Client: Which surface of this bacterial anti-sigma factor antagonist does my nanobody cover?

Target: MQVQESKKGTVLVVAPRGRLDASTAGEFQRRLSASIDGGETRILLDFSDLTNISSAGLRTLLAAAKRLQGRNGQFAICGLRENVASAFKRSGFHEIIKIFPDESAALASYI

Starting nanobody: DVQLQASGGGSVQAGGSLRLSCVASQNLPSDASLGWYRQVPGSQRERVALILFGFTNYAGSVEGRFTISRDNAKNSIYLQMNNLKPEDSAVYYCRAYYGEEYWGQGTQVTVSS

This is the structural model for those sequences.
């Protein structure tokens, strides 16, 4: 899984490409945890190039969101493809993580 | 179709504790969003607690006092409510979400000063 990172103002934008599943979830979780522990408090996941997500992938996102919540941080996701959006809806994930149609809409929600 | 049966409500004095139970008619998937909501007459239902993949989320007004848990062997969801306040008085509903939304019938909680 390739991951691109950039800063847009105070927001760390993390854009994975490929699959977020049992084989990739551990590394992705470590990457997000390291960024949060290193001081990033505003994280946006750009999933426009994410092709698939599993239950293991969803758990890593929940862990990151909870870690940021404990630091008064912000966590959002944008750019979901239809199949990934369906996985979120099926599990009720969208009830606890803010999801935006694109990066611009998501960045506008950060202070 | 999943049927949810909520119980454990009642009357307690402020500072007291109650444990709500919700039993599902069949196994709930591990990726189901399970929660407790409450409603005071004239208001919308509000989320009190949520559990998803073992991660929990609480309304700020109950954080540190309420604990949601899940027992897969008993097809049950629990809400342990400690240090209850009069403002916690409401009808409490359990909810399961797994592609579709399922609600229990509710159980009344009344907290007196």
């Amino acid at each position: 899984m390739q991951v691109q990172e950039s800063k847009k103002g105070t927001v760390l934008v993390v854009a994975p490409r490929g699959r977020l599943d049992a084989s990739t979830a551990g590394e992705f979780q470590r990457r997000l945890s390291a960024s949060i522990d290193g001081g990033e408090t505003r994280i946006l996941l750009d999933f426009s190039d994410l092709t698939n997500i599993s239950s293991a992938g969803l758990r890593t996102l929940l862990a990151a969101a909870k870690r940021l919540q404990g630091r008064n941080g912000q966590f959002a996701i944008c750019g979901l493809r239809e199949n990934v959006a369906s996985a979120f809806k099926r599990s009720g994930f969208h009830e606890i993580i803010k999801i935006f149609p694109d990066e611009s809409a998501a960045l506008a929600s950060y202070i | 179709d999943v049927q949810l049966q909520a119980s454990g409500g009642g009357s307690v004095q402020a500072g007291g504790s109650l444990r709500l139970s919700c039993v599902a008619s069949q196994n709930l998937p591990s990726d189901a969003s399970l929660g407790w909501y409450r409603q005071v007459p004239g208001s919308q239902r509000e989320r009190v607690a949520l559990i998803l993949f073992g991660f929990t989320n609480y309304a700020g007004s109950v954080e540190g006092r309420f604990t949601i848990s899940r027992d897969n062997a008993k097809n049950s969801i629990y809400l342990q409510m400690n240090n209850l306040k009069p403002e916690d008085s409401a009808v409490y509903y359990c909810r399961a979400y797994y592609g579709e939304e399922y609600w229990g019938q509710g159980t009344q909680v009344t907290v007196s000063s």

Consultant: A mostly helical patch, spanning the target's Ser55 to Lys66 and Arg90 to Ile96. Numbering is sequential along each chain, without an antibody scheme. All structures and outcomes here are computed, with no experiment behind them. Each mutant is compared with the reference, the best design so far.

Client: Quick check on S33T: gain, loss, or wash?

Consultant: A predicted gain, making this the reference. In CDR1, Ser33 only grazes the target. Thr33 hydrogen-bonds to the backbone of the target's Ser91 and Gly92 and rests against Gly92. Its extra methyl probably helps seat the loop.

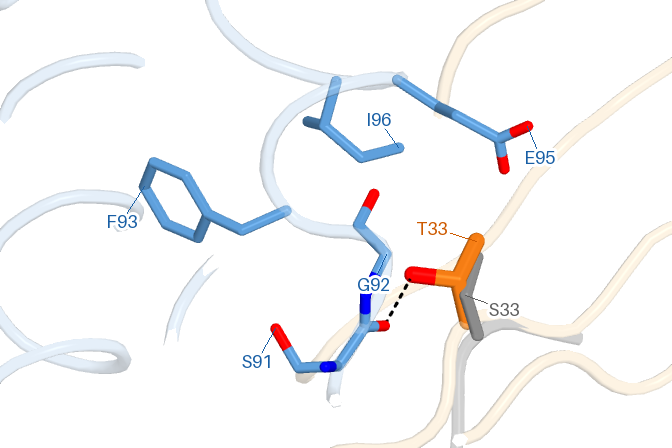
S33T beside target Ser91, Gly92 and Ile96, with the old side chain gray, the new one orange and target residues blue. These views use one predicted model apiece and draw its polar contacts as dashes; only those that persist from model to model count as bonds in the text.

Client: Does F55Y leave affinity intact?

Consultant: No, predicted affinity drops sharply. This CDR2 ring keeps the target's Leu62 and Lys66 but trades Ala65, Gln69 and Ile96 for Ala63. Our Thr33 also loses some hydrogen bonding, suggesting the binder shifts.

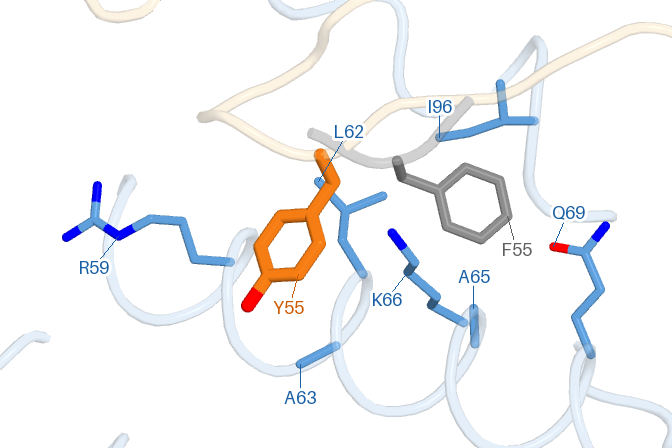
F55Y with target Leu62, Ala63, Ala65, Lys66, Gln69 and Ile96.

Client: Assess whether S30E together with F55Y damages binding.

Consultant: It doesn't; predicted binding improves, and both enter the reference. Glu30 in CDR1 forms a salt bridge with the target's Arg59, which serine hardly reached. Tyr55 now keeps the phenylalanine's contacts and adds the target's Ile97. Since F55Y alone fares badly, Glu30 makes the difference, perhaps by anchoring the pose.

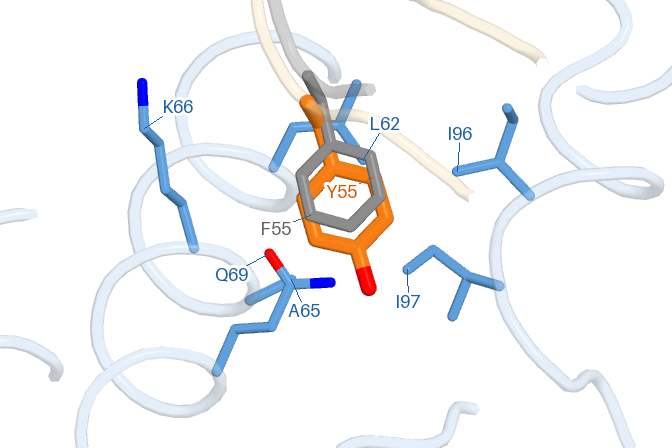
F55Y with target Leu62, Ala65, Lys66, Gln69, Ile96 and Ile97.

Client: F53Y with Y98W would impair recognition. True?

Consultant: True, in the prediction. Tyr53 in CDR2 loses the target's Leu58, while Trp98 in CDR3 gives up tyrosine's hydrogen bond and packing with the target's Arg90. Either could be responsible.

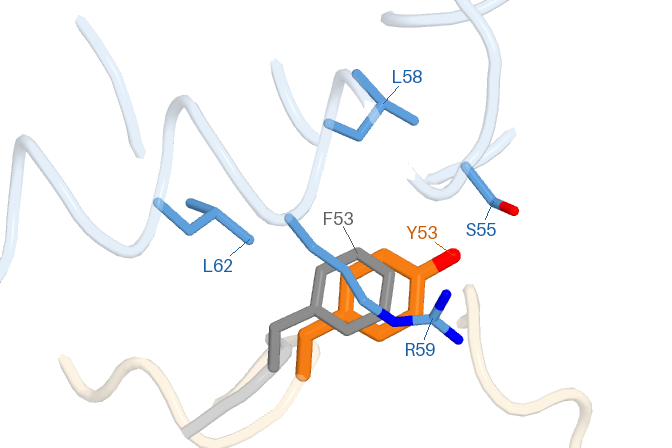
F53Y with target Ser55, Leu58, Arg59 and Leu62.

Client: Do D31G and L52K together loosen the hold?

Consultant: Yes, the modelled hold is much weaker. Gly31 in CDR1 loses aspartate's hydrogen bond to the target's Ser55. Lys52 in CDR2 reaches the target's Ser91 backbone but puts a charge among its Leu62, Phe93 and Ile96, which is probably costly. Our Glu30 salt bridge also goes, and I can't divide the blame.

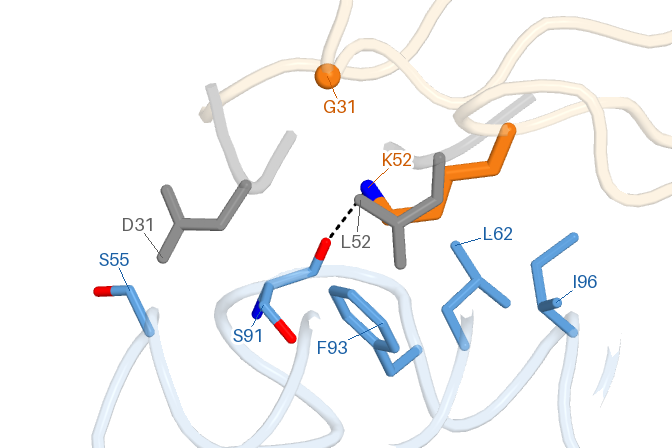
L52K and D31G with target Ser55, Leu62, Ser91, Phe93 and Ile96.

Client: What happens if I introduce A32W and F53V?

Consultant: Predicted binding decreases. Trp32 in CDR1 merely skims the target's Ser91, as alanine does, and the shorter Val53 misses its Leu58. Our Glu30 salt bridge disappears too. Neither mutation is isolated here.

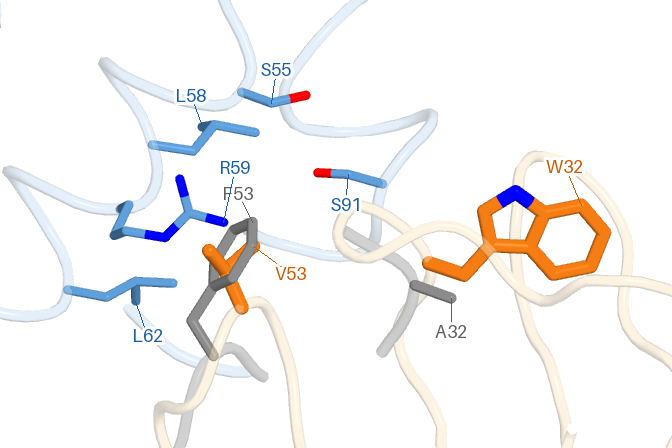
F53V and A32W with target Ser55, Leu58, Arg59, Leu62 and Ser91.

Client: And F53L: gain, loss, or wash?

Consultant: A predicted wash, so Phe53 stays. Leucine preserves contact with the target's Leu58, Arg59 and Leu62, suggesting that hydrophobic reach matters more here than an aromatic ring.

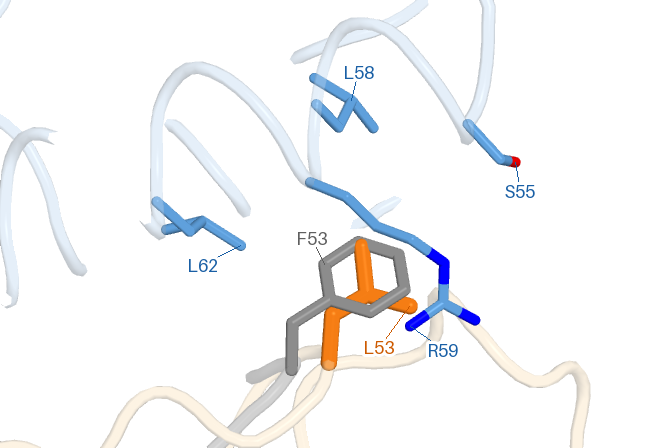
F53L with target Ser55, Leu58, Arg59 and Leu62.

Client: Does affinity survive Y97F?

Consultant: Yes, predicted affinity is about the same, and the reference stands. This CDR3 residue still touches the target's Gly92 but loses Ser91 and a hydrogen bond to the Lys89 backbone. That bond appears dispensable.

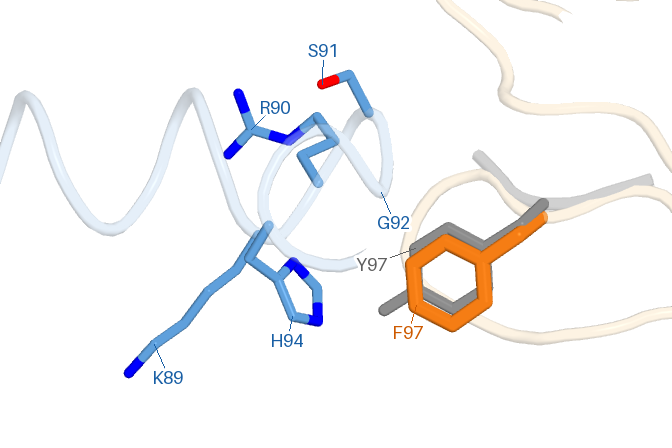
Y97F with target Lys89, Arg90, Ser91 and Gly92.

Client: Assess whether L52W harms binding.

Consultant: It does; predicted binding suffers badly. Our Leu52 nestles among the target's Leu62, Phe93 and Ile96, whereas the mutant can't be placed reliably. Tryptophan is probably too bulky for that space.

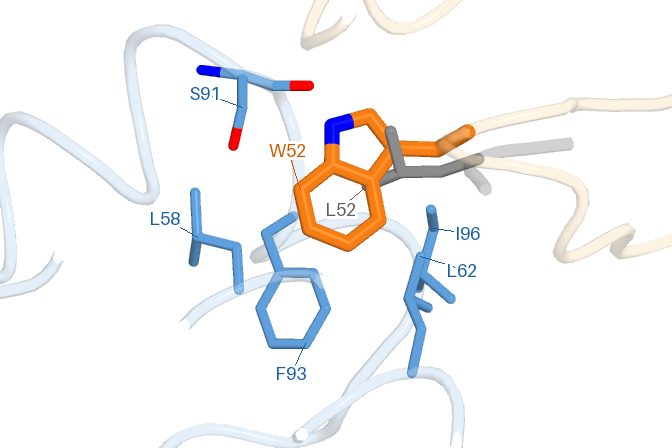
L52W with target Leu58, Leu62, Phe93 and Ile96.

Client: E30G would impair recognition. True?

Consultant: True, predicted recognition falls steeply. Glycine can't pair with the target's Arg59, and our Asp31 and Thr33 lose hydrogen bonds too. That supports Glu30 anchoring CDR1, though glycine's flexibility may contribute.

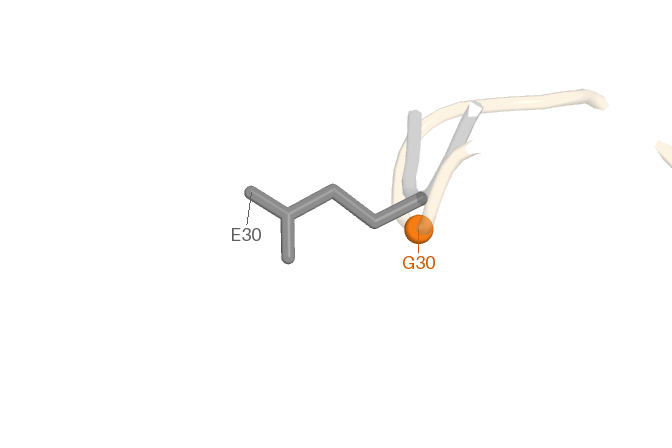
E30G, with the old binder laid onto the new pose and no target residue near enough to draw.

Client: Do A32Y and F53N together reduce the hold?

Consultant: Yes, the computed hold is weaker. Tyr32 finds no lasting contact, and polar Asn53 keeps the target's Arg59 but loses Leu58 and Leu62. Our Asn57 gains contact with the target's Ile96, but our Glu30, Asp31 and Thr33 all lose polar bonds. Either mutation could contribute.

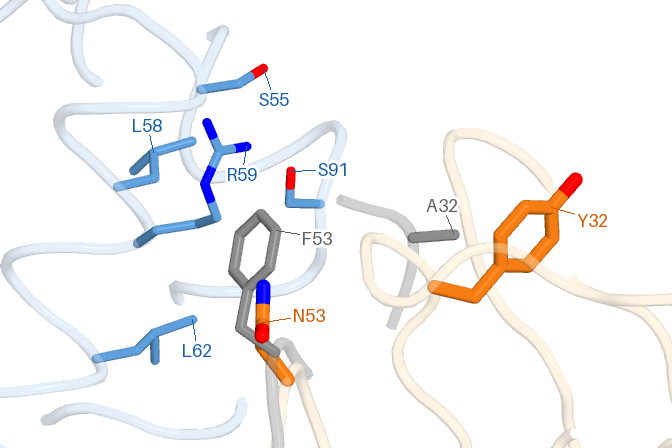
F53N and A32Y with target Ser55, Leu58, Arg59, Leu62 and Ser91.

Client: What happens with F53P?

Consultant: Predicted binding decreases greatly, and no dependable arrangement emerges. Proline removes the ring covering the target's Leu58, Arg59 and Leu62, and may distort CDR2.

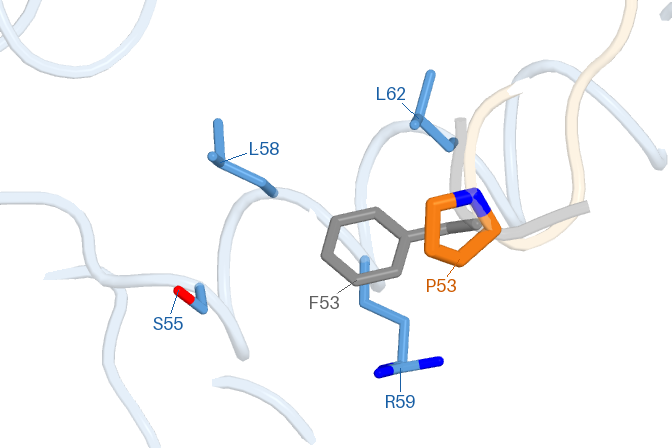
F53P laid onto the earlier design's pose, with target Ser55, Leu58, Arg59 and Leu62.

Client: Quick check on Y97K: gain, loss, or wash?

Consultant: A predicted gain, so Lys97 joins the reference. The contacts don't explain it. Lysine gives up tyrosine's hydrogen bond and packing and only brushes the target, while our Glu101 comes near the like-charged target Glu95. The added positive charge might ease that repulsion, but that is conjecture.

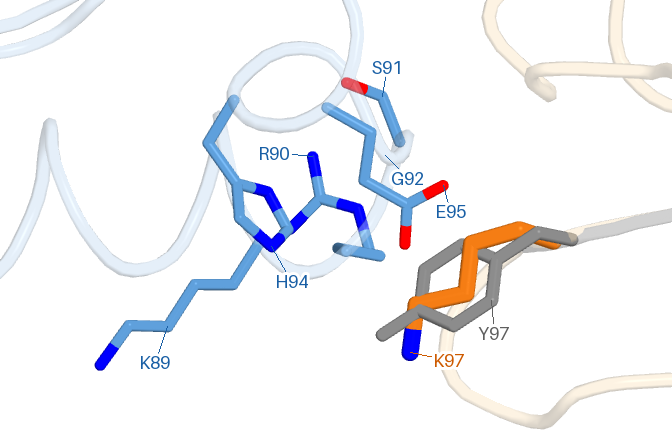
Y97K with target Lys89, Arg90, Ser91, Gly92 and Glu95.

Client: Is affinity intact with T33W and Y98T?

Consultant: No, predicted affinity plunges, and the complex can't be modelled with confidence. Tryptophan may crowd our Thr33's close approach to the target's Ser91 and Gly92, while threonine may fall short of Tyr98's partner, target Arg90. Their effects can't be separated.

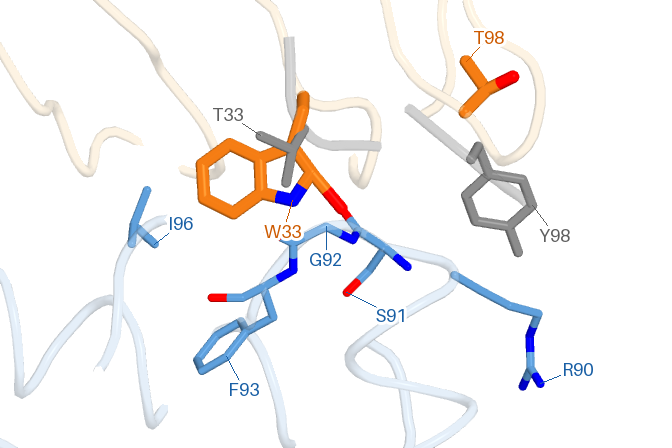
T33W and Y98T with target Arg90, Ser91, Gly92 and Ile96.

Client: Assess whether F53D damages binding.

Consultant: It does, severely, in the model. Asp53 loses all of phenylalanine's packing, making just a backbone hydrogen bond to the target's Lys66, and our Glu30 salt bridge breaks. A short, charged side chain seems ill suited to the target's Leu58 and Leu62.

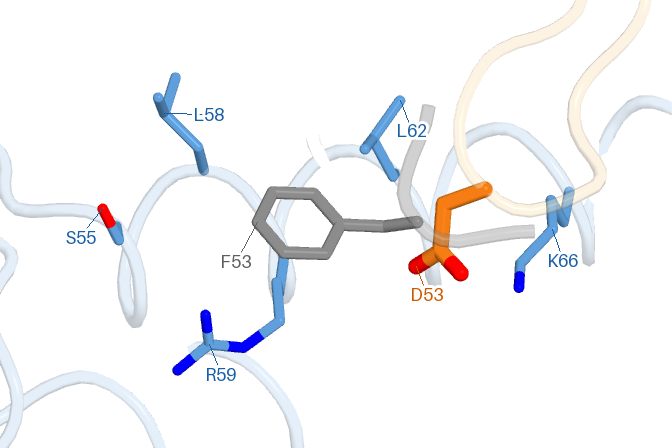
F53D with target Ser55, Leu58, Arg59, Leu62 and Lys66.

Client: T56L would impair recognition. True?

Consultant: True, predicted recognition declines. At this CDR2 position, both side chains only graze the target's Gln69, so the contacts offer no explanation.

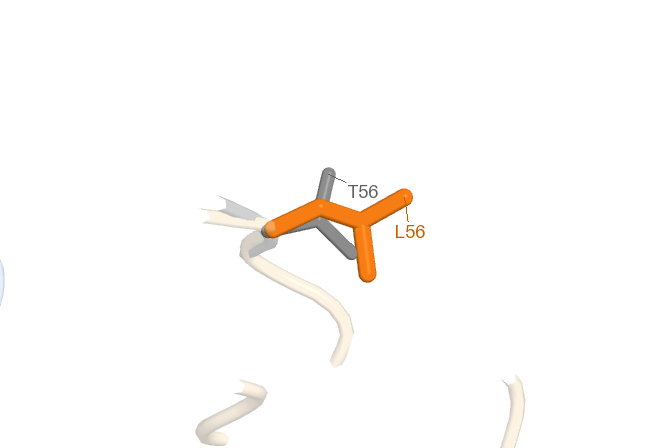
T56L, with no target residue close enough to draw.

Client: Which design comes out best, and what does this target want?

Consultant: The one carrying S30E, S33T, F55Y and Y97K. It has a confidently modelled interface and is predicted to bind far better than the start.

Final nanobody: DVQLQASGGGSVQAGGSLRLSCVASQNLPEDATLGWYRQVPGSQRERVALILFGYTNYAGSVEGRFTISRDNAKNSIYLQMNNLKPEDSAVYYCRAKYGEEYWGQGTQVTVSS

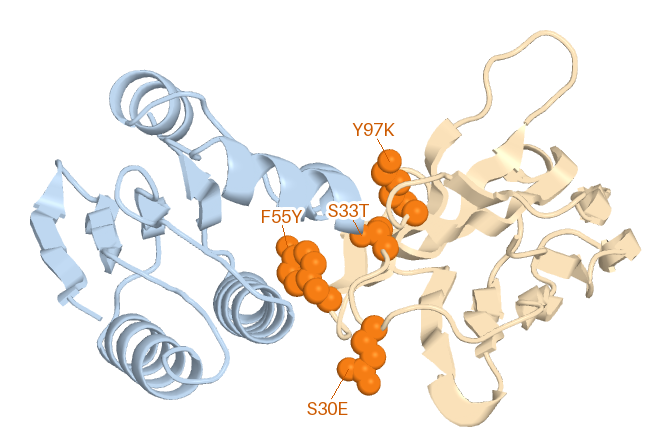
The whole final complex, target pale blue and binder pale orange, with side chains that differ from the start as orange spheres.

The predictions favor a hydrophobic CDR2 center: leucine at 52 against the target's Leu62, Phe93 and Ile96, and phenylalanine or leucine at 53 reaching its Leu58. Our Tyr55 extends that cover, but fares well only alongside Glu30.

Around this, they favor glutamate at 30 for the target's Arg59 and threonine at 33 for its Ser91–Gly92 backbone. Our Asp31 bonds to target Ser55, Tyr98 and Gly99 to Arg90, and Arg95 to Glu95, though no mutant isolates their contributions. Lysine is preferred at 97, for unclear reasons.

They disfavor tryptophan at 52, proline or aspartate at 53, glycine at 30 and leucine at 56. Lysine at 52 and large rings at 32 or 33 are suspect too, but appear only in paired mutations.